# Redesigning a three-helix minibinder against a Vitreoscilla periplasmic protein

The starting design is a 67-residue minibinder of three helices, and its first helix does most of the touching. That helix lays Leu8, Leu11, Phe12 and Phe15 against the target's Leu51, Leu54, Cys36, Trp130, Met114 and Phe118, while Asp4 and Asp5 at its acidic start pair with the target's Arg52 and Lys48. The second helix adds Ile40 and Tyr47, near the target's Val32 and Met34. Asp52, in a loop, and Glu58, on the third helix, form salt bridges with the target's Arg55 and Arg62.

The target is a periplasmic protein from Vitreoscilla, and the sequence shown may be one domain of it. Every pose and every verdict on binding here comes from a model's computed view of the interface, not from a measurement.

Target sequence: MGSVMIPTLKKTTLGCVLFVSFFACMQTAHAVGMNCNTSQLGLTPTQKNQLRQLRHEYRTLRDDMTRKKPSAATARRDLVQILMQDDFNDHAARQYVSQKYLYNAELDMQDLRMQHYFFKVLTPQQKQQWLSQCQ

Starting design: DDDDDDELFILFLWFQFARIKRLVSENPGDEEVRERARRIFQELYDYAKRRDDELAEEIKAALEALA

The two are predicted to dock like this:
Amino acid sequence: MGSVMIPTLKKTTLGCVLFVSFFACMQTAHAVGMNCNTSQLGLTPTQKNQLRQLRHEYRTLRDDMTRKKPSAATARRDLVQILMQDDFNDHAARQYVSQKYLYNAELDMQDLRMQHYFFKVLTPQQKQQWLSQCQ
Amino acid sequence: DDDDDDELFILFLWFQFARIKRLVSENPGDEEVRERARRIFQELYDYAKRRDDELAEEIKAALEALA
């Protein structure tokens, strides 16, 4: 959740403003590894069943998004057509550019939704542990 | 029983992969972010191979995009 967008290319500022004590950032890279798996949260059997159902829903979602992904062949054809025309077609170009961004935005939104459902399964203590050890 | 934990672990890996991809996209041109993402993607890939082919393929593609 520390993905705050600093306006302008200020990569060191993102780390400098409120994250000076982020020396643990390198340690959180290690925490993203094995220390952040769900077995460390002390999940109950009921919680495991809920997350198993969520895993199936997530897989269905991913399959659905794959079917909606713009085909590389179609995207290349559209690009070539835009480039080969005598005049620049603003409408076609906007559609071409927007289509790939809209797909990626929808994918990101659905991933965030699934992460939210994951958090709803957790107790307040488990949420706190996950955030402190996996961020 | 024990395989249930592997499935839940894969769900966790997908969530982490999505979060790091977002971090990269929100910080274009930030070399420190790219290097951090590369290291994390490698760790995720090492766990994902042999467990979830789709996740492993997507992480590998993300690593190649960062090269």
């Amino acid at each position: 959740m520390g993905s705050v967008m600093i306006p302008t290319l200020k990569k060191t500022t993102l780390g400098c403003v409120l994250f000076v004590s982020f020396f643990a950032c390198m340690q959180t890279a290690h925490a993203v590894g094995m220390n952040c798996n769900t077995s460390q949260l002390g999940l109950t059997p009921t919680q495991k069943n809920q997350l198993r159902q969520l895993r199936h829903e997530y897989r269905t979602l991913r399959d659905d998004m794959t079917r909606k992904k713009p085909s590389a062949a179609t995207a290349r054809r559209d690009l070539v057509q835009i480039l080969m025309q005598d005049d620049f077609n603003d409408h076609a170009a906007r559609q071409y550019v927007s289509q790939k961004y809209l797909y990626n935005a929808e994918l990101d939104m659905q991933d965030l939704r699934m992460q939210h459902y994951f958090f709803k399964v957790l107790t307040p203590q488990q949420k706190q542990q996950w955030l402190s050890q996996c961020q | 029983d024990d395989d249930d934990d592997d499935e839940l672990f894969i769900l966790f890996l997908w969530f982490q992969f999505a979060r790091i991809k977002r971090l990269v996209s929100e910080n274009p041109g930030d070399e420190e972010v790219r290097e951090r993402a590369r290291r994390i993607f490698q760790e995720l890939y090492d766990y994902a191979k042999r467990r979830d082919d789709e996740l492993a393929e997507e992480i590998k593609a993300a690593l190649e995009a960062l090269a």

## Trial 1: L11R, R19Q and E26S

Q: In the starting design, which is the current lead, Leu11 sits on the target's Leu54 and Arg55, Arg19 lightly meets Cys134 and Gln135, and Glu26 has no steady partner. What happens when all three, on the first helix, change to Arg, Gln and Ser?

A: The trio is expected to hurt binding badly, so the lead stays. The model does not settle on a pose, and no new contacts can be read. One likely factor is the positive charge of Arg11 arriving beside the target's Arg55, though the three mutations are not separated.

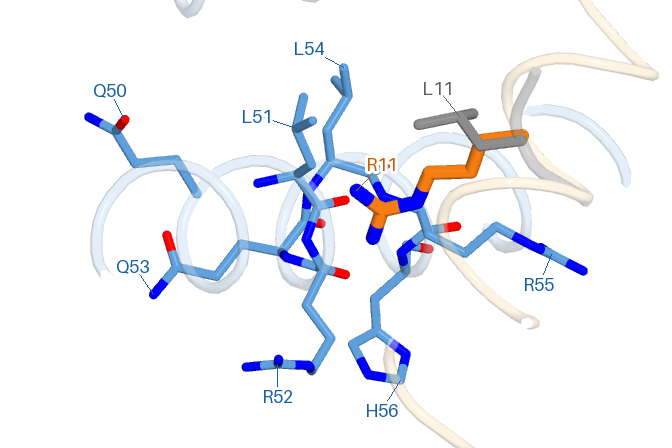
Close-up of L11R, the variant laid onto the earlier design's pose, with the old side chain gray, the new one orange and target residues 50 to 56 blue. Here and below, any dashes link polar atoms that lie close in one sampled model; only those that persist from model to model count as bonds in the text.

## Trial 2: R36E

Q: Arg36, on the second helix, has no steady contact with the target. Does reversing its charge to Glu matter?

A: Predicted binding is essentially unchanged, and the lead stays. Glu36 only grazes the target's Met26. The pose shifts: the binder's Arg22 and Glu54 gain salt bridges with the target's Asp108 and Arg59, while Ala18 loses Asp111. These gains and losses may offset each other.

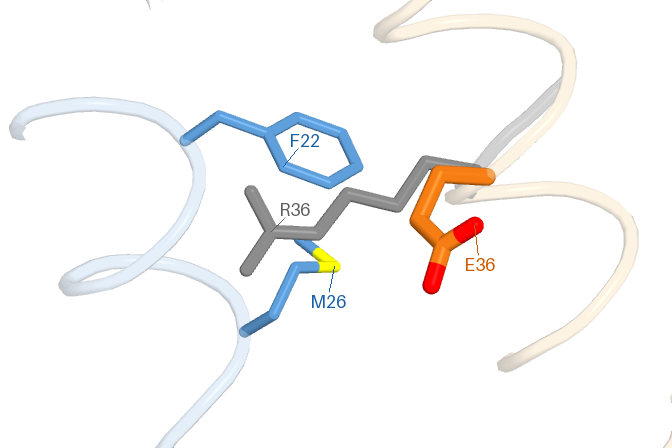
Close-up of R36E, the old binder laid onto the new pose, with the target's Phe22 and Met26 drawn.

## Trial 3: L8Q, L11F and D30P

Q: Leu8 rests on the target's Leu51, and Leu11 on Leu54 and Arg55. Asp30, in a loop, touches nothing steadily. How does the lead fare with Gln8, Phe11 and Pro30 together?

A: This combination is expected to reduce affinity, so it is not kept. No reliable placement emerges to show new contacts. Polar Gln8 probably suits the target's greasy Leu51 less well than leucine, but the share of each mutation is unknown.

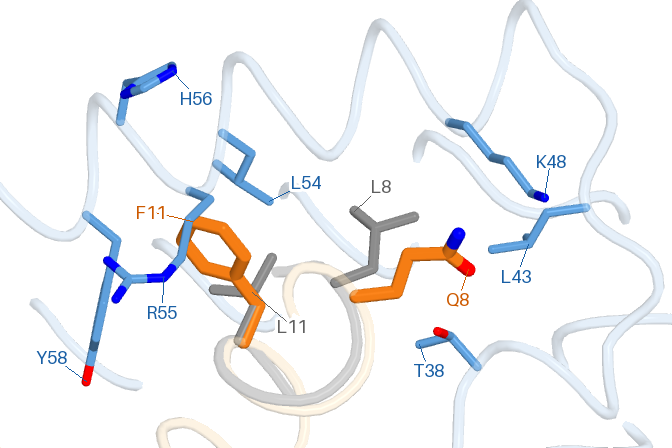
Close-up of L8Q and L11F, the variant laid onto the earlier design's pose, with the target's Thr38, Leu43, Lys48, Leu54, Arg55, His56 and Tyr58 drawn.

## Trial 4: W14R and E32R

Q: Trp14, on the first helix, lies against the target's Tyr58 and Arg62, while Glu32, on the second, has no steady contact. Can both become Arg?

A: They can, with no real change in predicted binding, and the lead stays as it was. Arg14 still covers Tyr58 but brings its positive charge near Arg62. In a shifted pose, Glu7 makes a hydrogen bond from its backbone to the target's Arg55, and Leu8 reaches Arg52. Those gains may balance the loss of the large aromatic ring.

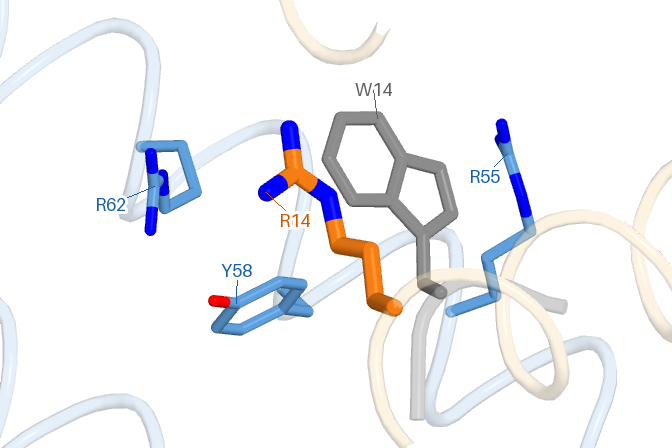
Close-up of W14R, with the target's Arg55, Tyr58 and Arg62 drawn.

## Trial 5: W14R

Q: What does W14R do by itself, again replacing the tryptophan that covers the target's Tyr58 and Arg62?

A: Predicted binding again stays about level, and the mutation is not carried forward. Arg14 keeps Tyr58 and sits near the like-charged Arg62. Elsewhere, Phe15 gains Trp130 and Glu54 gains a hydrogen bond to Thr66, while Ala18 loses Asp111. The new contacts may make up for what the tryptophan gave.

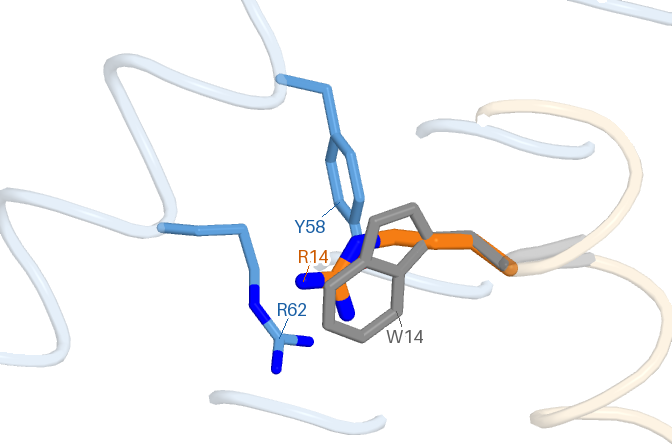
Close-up of W14R, the old binder laid onto the new pose, with the target's Tyr58 and Arg62 drawn.

## Trial 6: W14R, R36E and E54S

Q: Here W14R and R36E join E54S. In the lead, Trp14 covers the target's Tyr58 and Arg62, Arg36 is free of steady contact, and Glu54, on the third helix, sits near the like-charged Asp63. What does the set do?

A: Predicted binding is far stronger, and all three mutations carry forward in a new lead. Arg14 now spans Tyr58, Arg62 and Met114, though still close to Arg62's like charge. Ser54 lightly meets Arg62, Asp63 and Thr66. Leu11 gains Met114, Phe15 gains Trp130 and Asp52 gains Arg59, while Ala18 loses Asp111. Removing Glu54's repulsion from Asp63 may contribute, but E54S is never tested alone, so credit stays with the set.

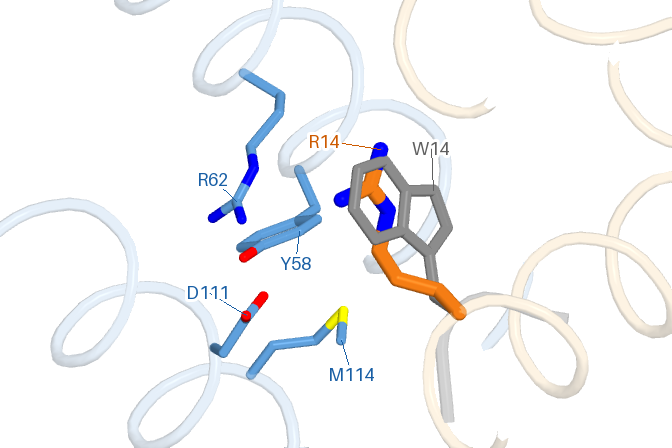
Close-up of W14R, the old binder laid onto the new pose, with the target's Tyr58, Arg62, Asp111 and Met114 drawn.

## Trial 7: D52E

Q: In the current lead, the loop residue Asp52 forms a salt bridge with the target's Arg55 and lies on Arg59. Does the longer Glu serve as well?

A: About as well: no clear change in affinity is expected, and Asp52 stays. Glu52 keeps only a light touch on Arg59, but neighboring Asp53 takes over the salt bridge with Arg55. Arg14 also pairs with Asp111, and Arg19's side chain bonds to the backbone of Cys134. Keeping an acid near Arg55 may explain the level result.

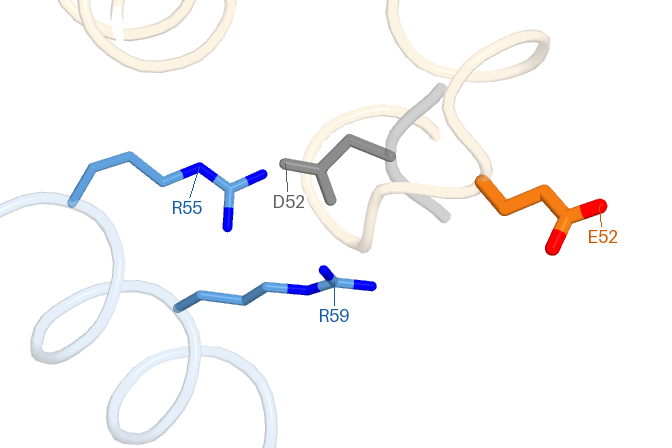
Close-up of D52E, with the target's Arg55 and Arg59 drawn.

## Trial 8: E7S

Q: Glu7, near the start of the first helix, holds the target's Arg55 through a salt bridge. What follows if a small, uncharged Ser replaces it?

A: The change is expected to help, and E7S joins the lead. Ser7 makes only light contact with Arg55 and His56. Arg19 gains Val32 and a side-chain hydrogen bond to the backbone of Cys134, while Arg14 loses Met114. Losing a salt bridge would not by itself suggest a gain, and the contacts do not fully explain it.

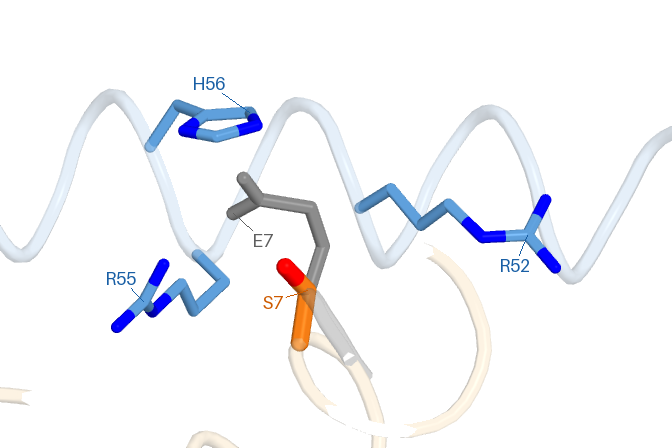
Close-up of E7S, with the target's Arg52, Arg55 and His56 drawn.

## Trial 9: E36T

Q: Glu36, carried in the lead on the second helix, lies loosely near the target's Lys10 and Lys11. Can uncharged Thr stand in?

A: Predicted binding is much weaker, and Glu36 stays. The model finds no dependable pose for the variant. Losing a negative charge near two lysines may count against it, yet contacts this light do not account for so large a drop.

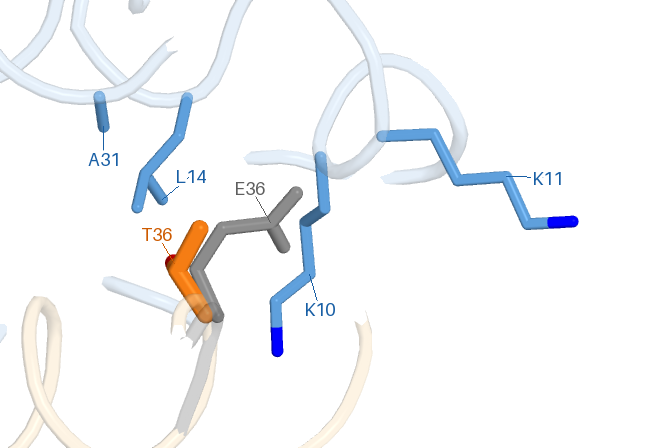
Close-up of E36T, the variant laid onto the earlier design's pose, with the target's Lys10, Lys11, Leu14 and Ala31 drawn.

## Trial 10: F15H

Q: Phe15, on the first helix, fits among the target's Met114, Gln115, Phe118 and Trp130. Would His, also aromatic but more polar, do the same job?

A: It is expected to hurt affinity severely, so Phe15 remains. No trustworthy pose is left to show contacts. The likely reason is polarity, since this patch is mostly greasy.

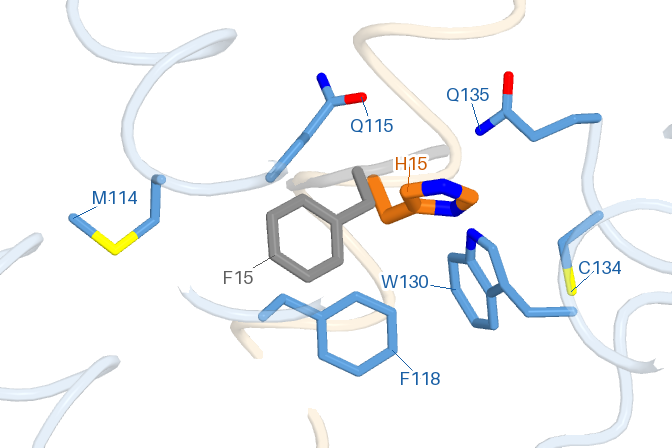
Close-up of F15H, the variant laid onto the earlier design's pose, with the target's Met114, Gln115, Phe118, Trp130, Cys134 and Gln135 drawn.

## Trial 11: F12G and F15I

Q: Phe12 covers the target's Thr38, Phe118 and Trp130, one turn before Phe15 with its own four contacts. What if they become Gly and Ile?

A: A large loss of predicted affinity follows, and the lead is unchanged. Ile15 still reaches Met114, Gln115, Phe118 and Trp130, but Gly12 only brushes Cys36. Asp4 loses its backbone hydrogen bond to Arg52, and Arg19 loses Val32. Glycine has no side chain to fill phenylalanine's place, a probable cost, though this pair does not separate the two mutations.

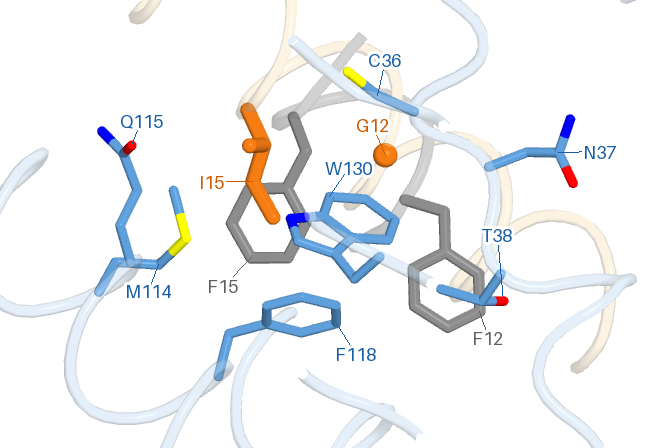
Close-up of F12G and F15I, with the target's Cys36, Asn37, Thr38, Met114, Gln115, Phe118 and Trp130 drawn.

## Trial 12: F15K, R39M and E43Q

Q: Phe15 keeps its four target contacts in the lead. On the second helix, Arg39 has none that is steady, and Glu43 only grazes Met34. How do Lys15, Met39 and Gln43 do together?

A: Binding is predicted to be far weaker, and none is kept. The model gives no firm pose to read. A charged lysine probably fits poorly among Met114, Phe118 and Trp130, but the other two mutations may contribute.

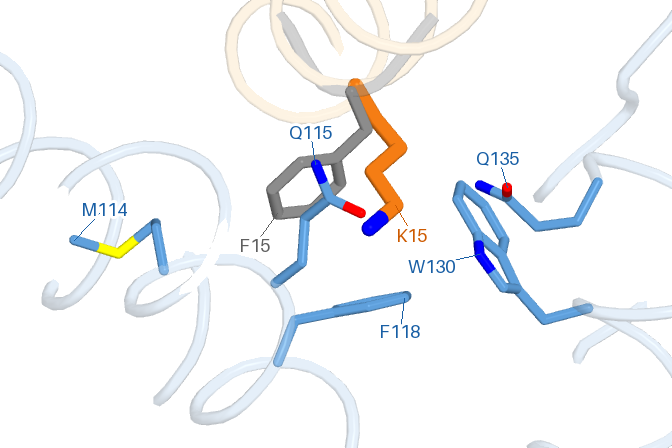
Close-up of F15K, the variant laid onto the earlier design's pose, with the target's Met114, Gln115, Phe118, Trp130 and Gln135 drawn.

## Trial 13: A18I and L23I

Q: Ala18 sits on the target's Asp111, and Leu23, further along the first helix, has no steady contact. What does Ile at both positions bring?

A: The pair is expected to enhance affinity, and both mutations enter the lead. Ile18 keeps Asp111 and Ile23 remains without a steady partner. Arg14 regains Met114, while Arg19 loses Val32 and Gln135. Ile18's larger side chain may help cover the surface, but the pair is not separated.

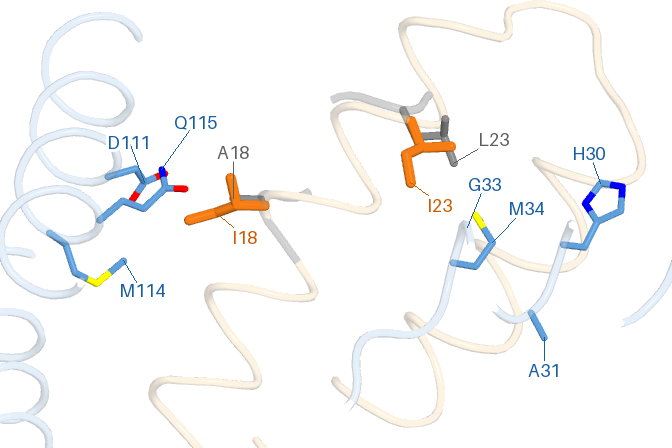
Close-up of A18I and L23I, with the target's His30, Ala31, Gly33, Met34, Asp111, Met114 and Gln115 drawn.

## Trial 14: F15I

Q: With Ile18 and Ile23 now in the lead, what does F15I do alone, where Phe15 meets Met114, Gln115, Phe118 and Trp130?

A: Predicted binding is much weaker, so Phe15 stays. Ile15 keeps Met114, Phe118 and Trp130 but loses Gln115. Phe12 also loses Trp130, and Arg22 its hydrogen bond to Gln135. Isoleucine is greasy but not aromatic, so the missing ring is a likely reason.

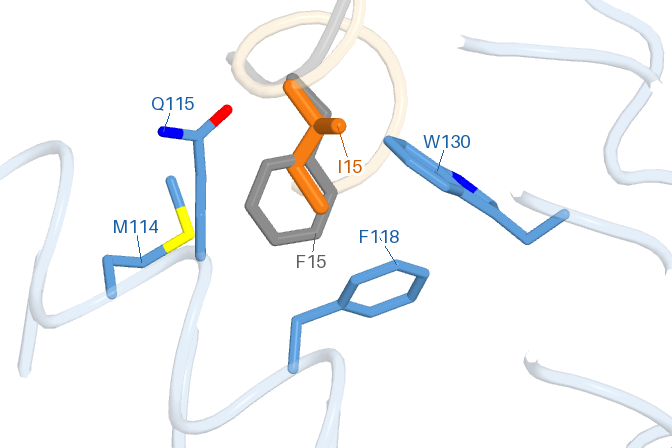
Close-up of F15I, with the target's Met114, Gln115, Phe118 and Trp130 drawn.

## Trial 15: K21S

Q: Lys21, on the first helix, has no steady target contact in the lead. Is it free to become Ser?

A: Apparently not: the mutation is expected to reduce affinity, and Lys21 is retained. Ser21 has no steady contact either, so the contacts do not explain the loss.

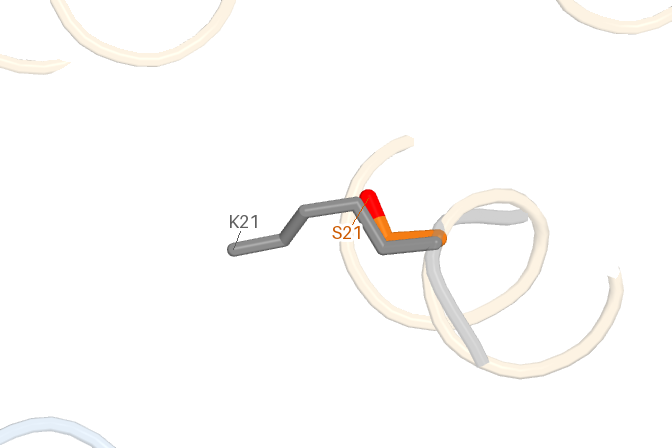
Close-up of K21S, the old binder laid onto the new pose, with no target residue close enough to be drawn.

## Trial 16: D3K and L8V

Q: Asp3 has no steady contact, while Leu8 covers the target's Lys48 and Leu51. What happens with Lys3 and the shorter Val8?

A: Predicted binding is weaker, and the lead stands. Val8 keeps Leu51 but loses Lys48, and Lys3 finds no steady partner. Asp4 and Asp5 form salt bridges with Arg52 and Lys48, but Arg19 loses its contacts with Cys134. Valine's smaller size may matter, though D3K could share the blame.

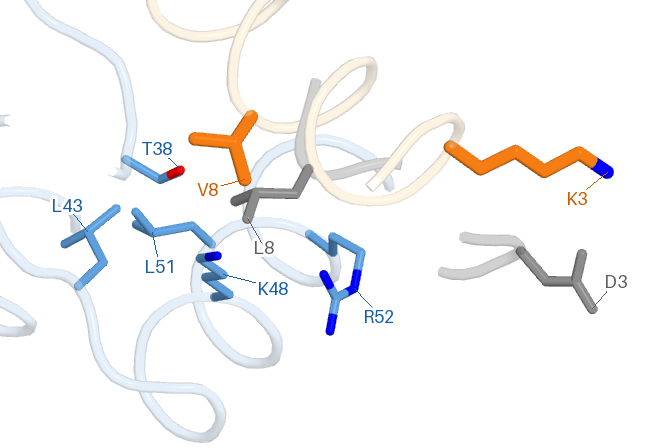
Close-up of D3K and L8V, with the target's Thr38, Leu43, Lys48, Leu51 and Arg52 drawn.

## The overall best

The best design is the lead from trial 13, carrying E7S, W14R, A18I, L23I, R36E and E54S. Its predicted binding is far stronger than the starting design's.

Final design: DDDDDDSLFILFLRFQFIRIKRIVSENPGDEEVREEARRIFQELYDYAKRRDDSLAEEIKAALEALA

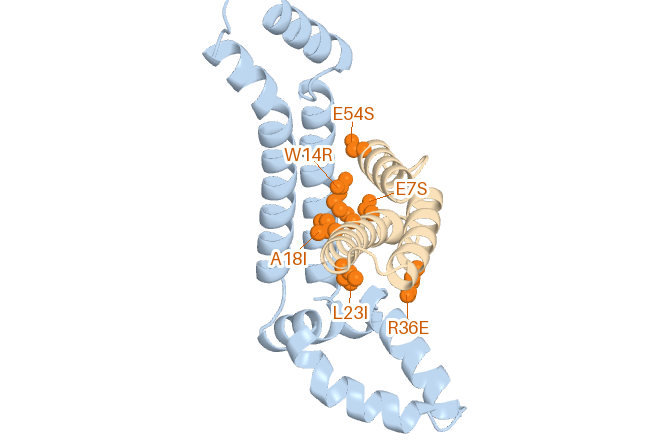
The whole final complex, target pale blue and binder pale orange, with the side chains that differ from the start as orange spheres.

## What this target wants from a binder

The predictions favor a greasy first helix, with Phe15 as its clearest anchor. Ile alone costs much there, as does His, so the patch of Met114, Phe118 and Trp130 appears to want an aromatic, nonpolar side chain. Phe12 beside it and Leu8 and Leu11 before it look worth keeping, though their replacements were tried only in combinations.

Around that core, polar and charged residues suit the target's edges. Arg19 and Arg22 bond to the chain end near Cys134 and Gln135, and an acid at position 52 suits Arg55. Position 14 accepts Trp or Arg. Ser is favored over Glu at position 7, and Ile18 and Ser54 belong to successful sets without proof of their own share.

What to avoid is polarity or charge at position 15, and probably lost bulk at position 12. Distance from the target is no license to change a residue either: K21S and E36T are both predicted to hurt, for reasons the contacts leave largely open.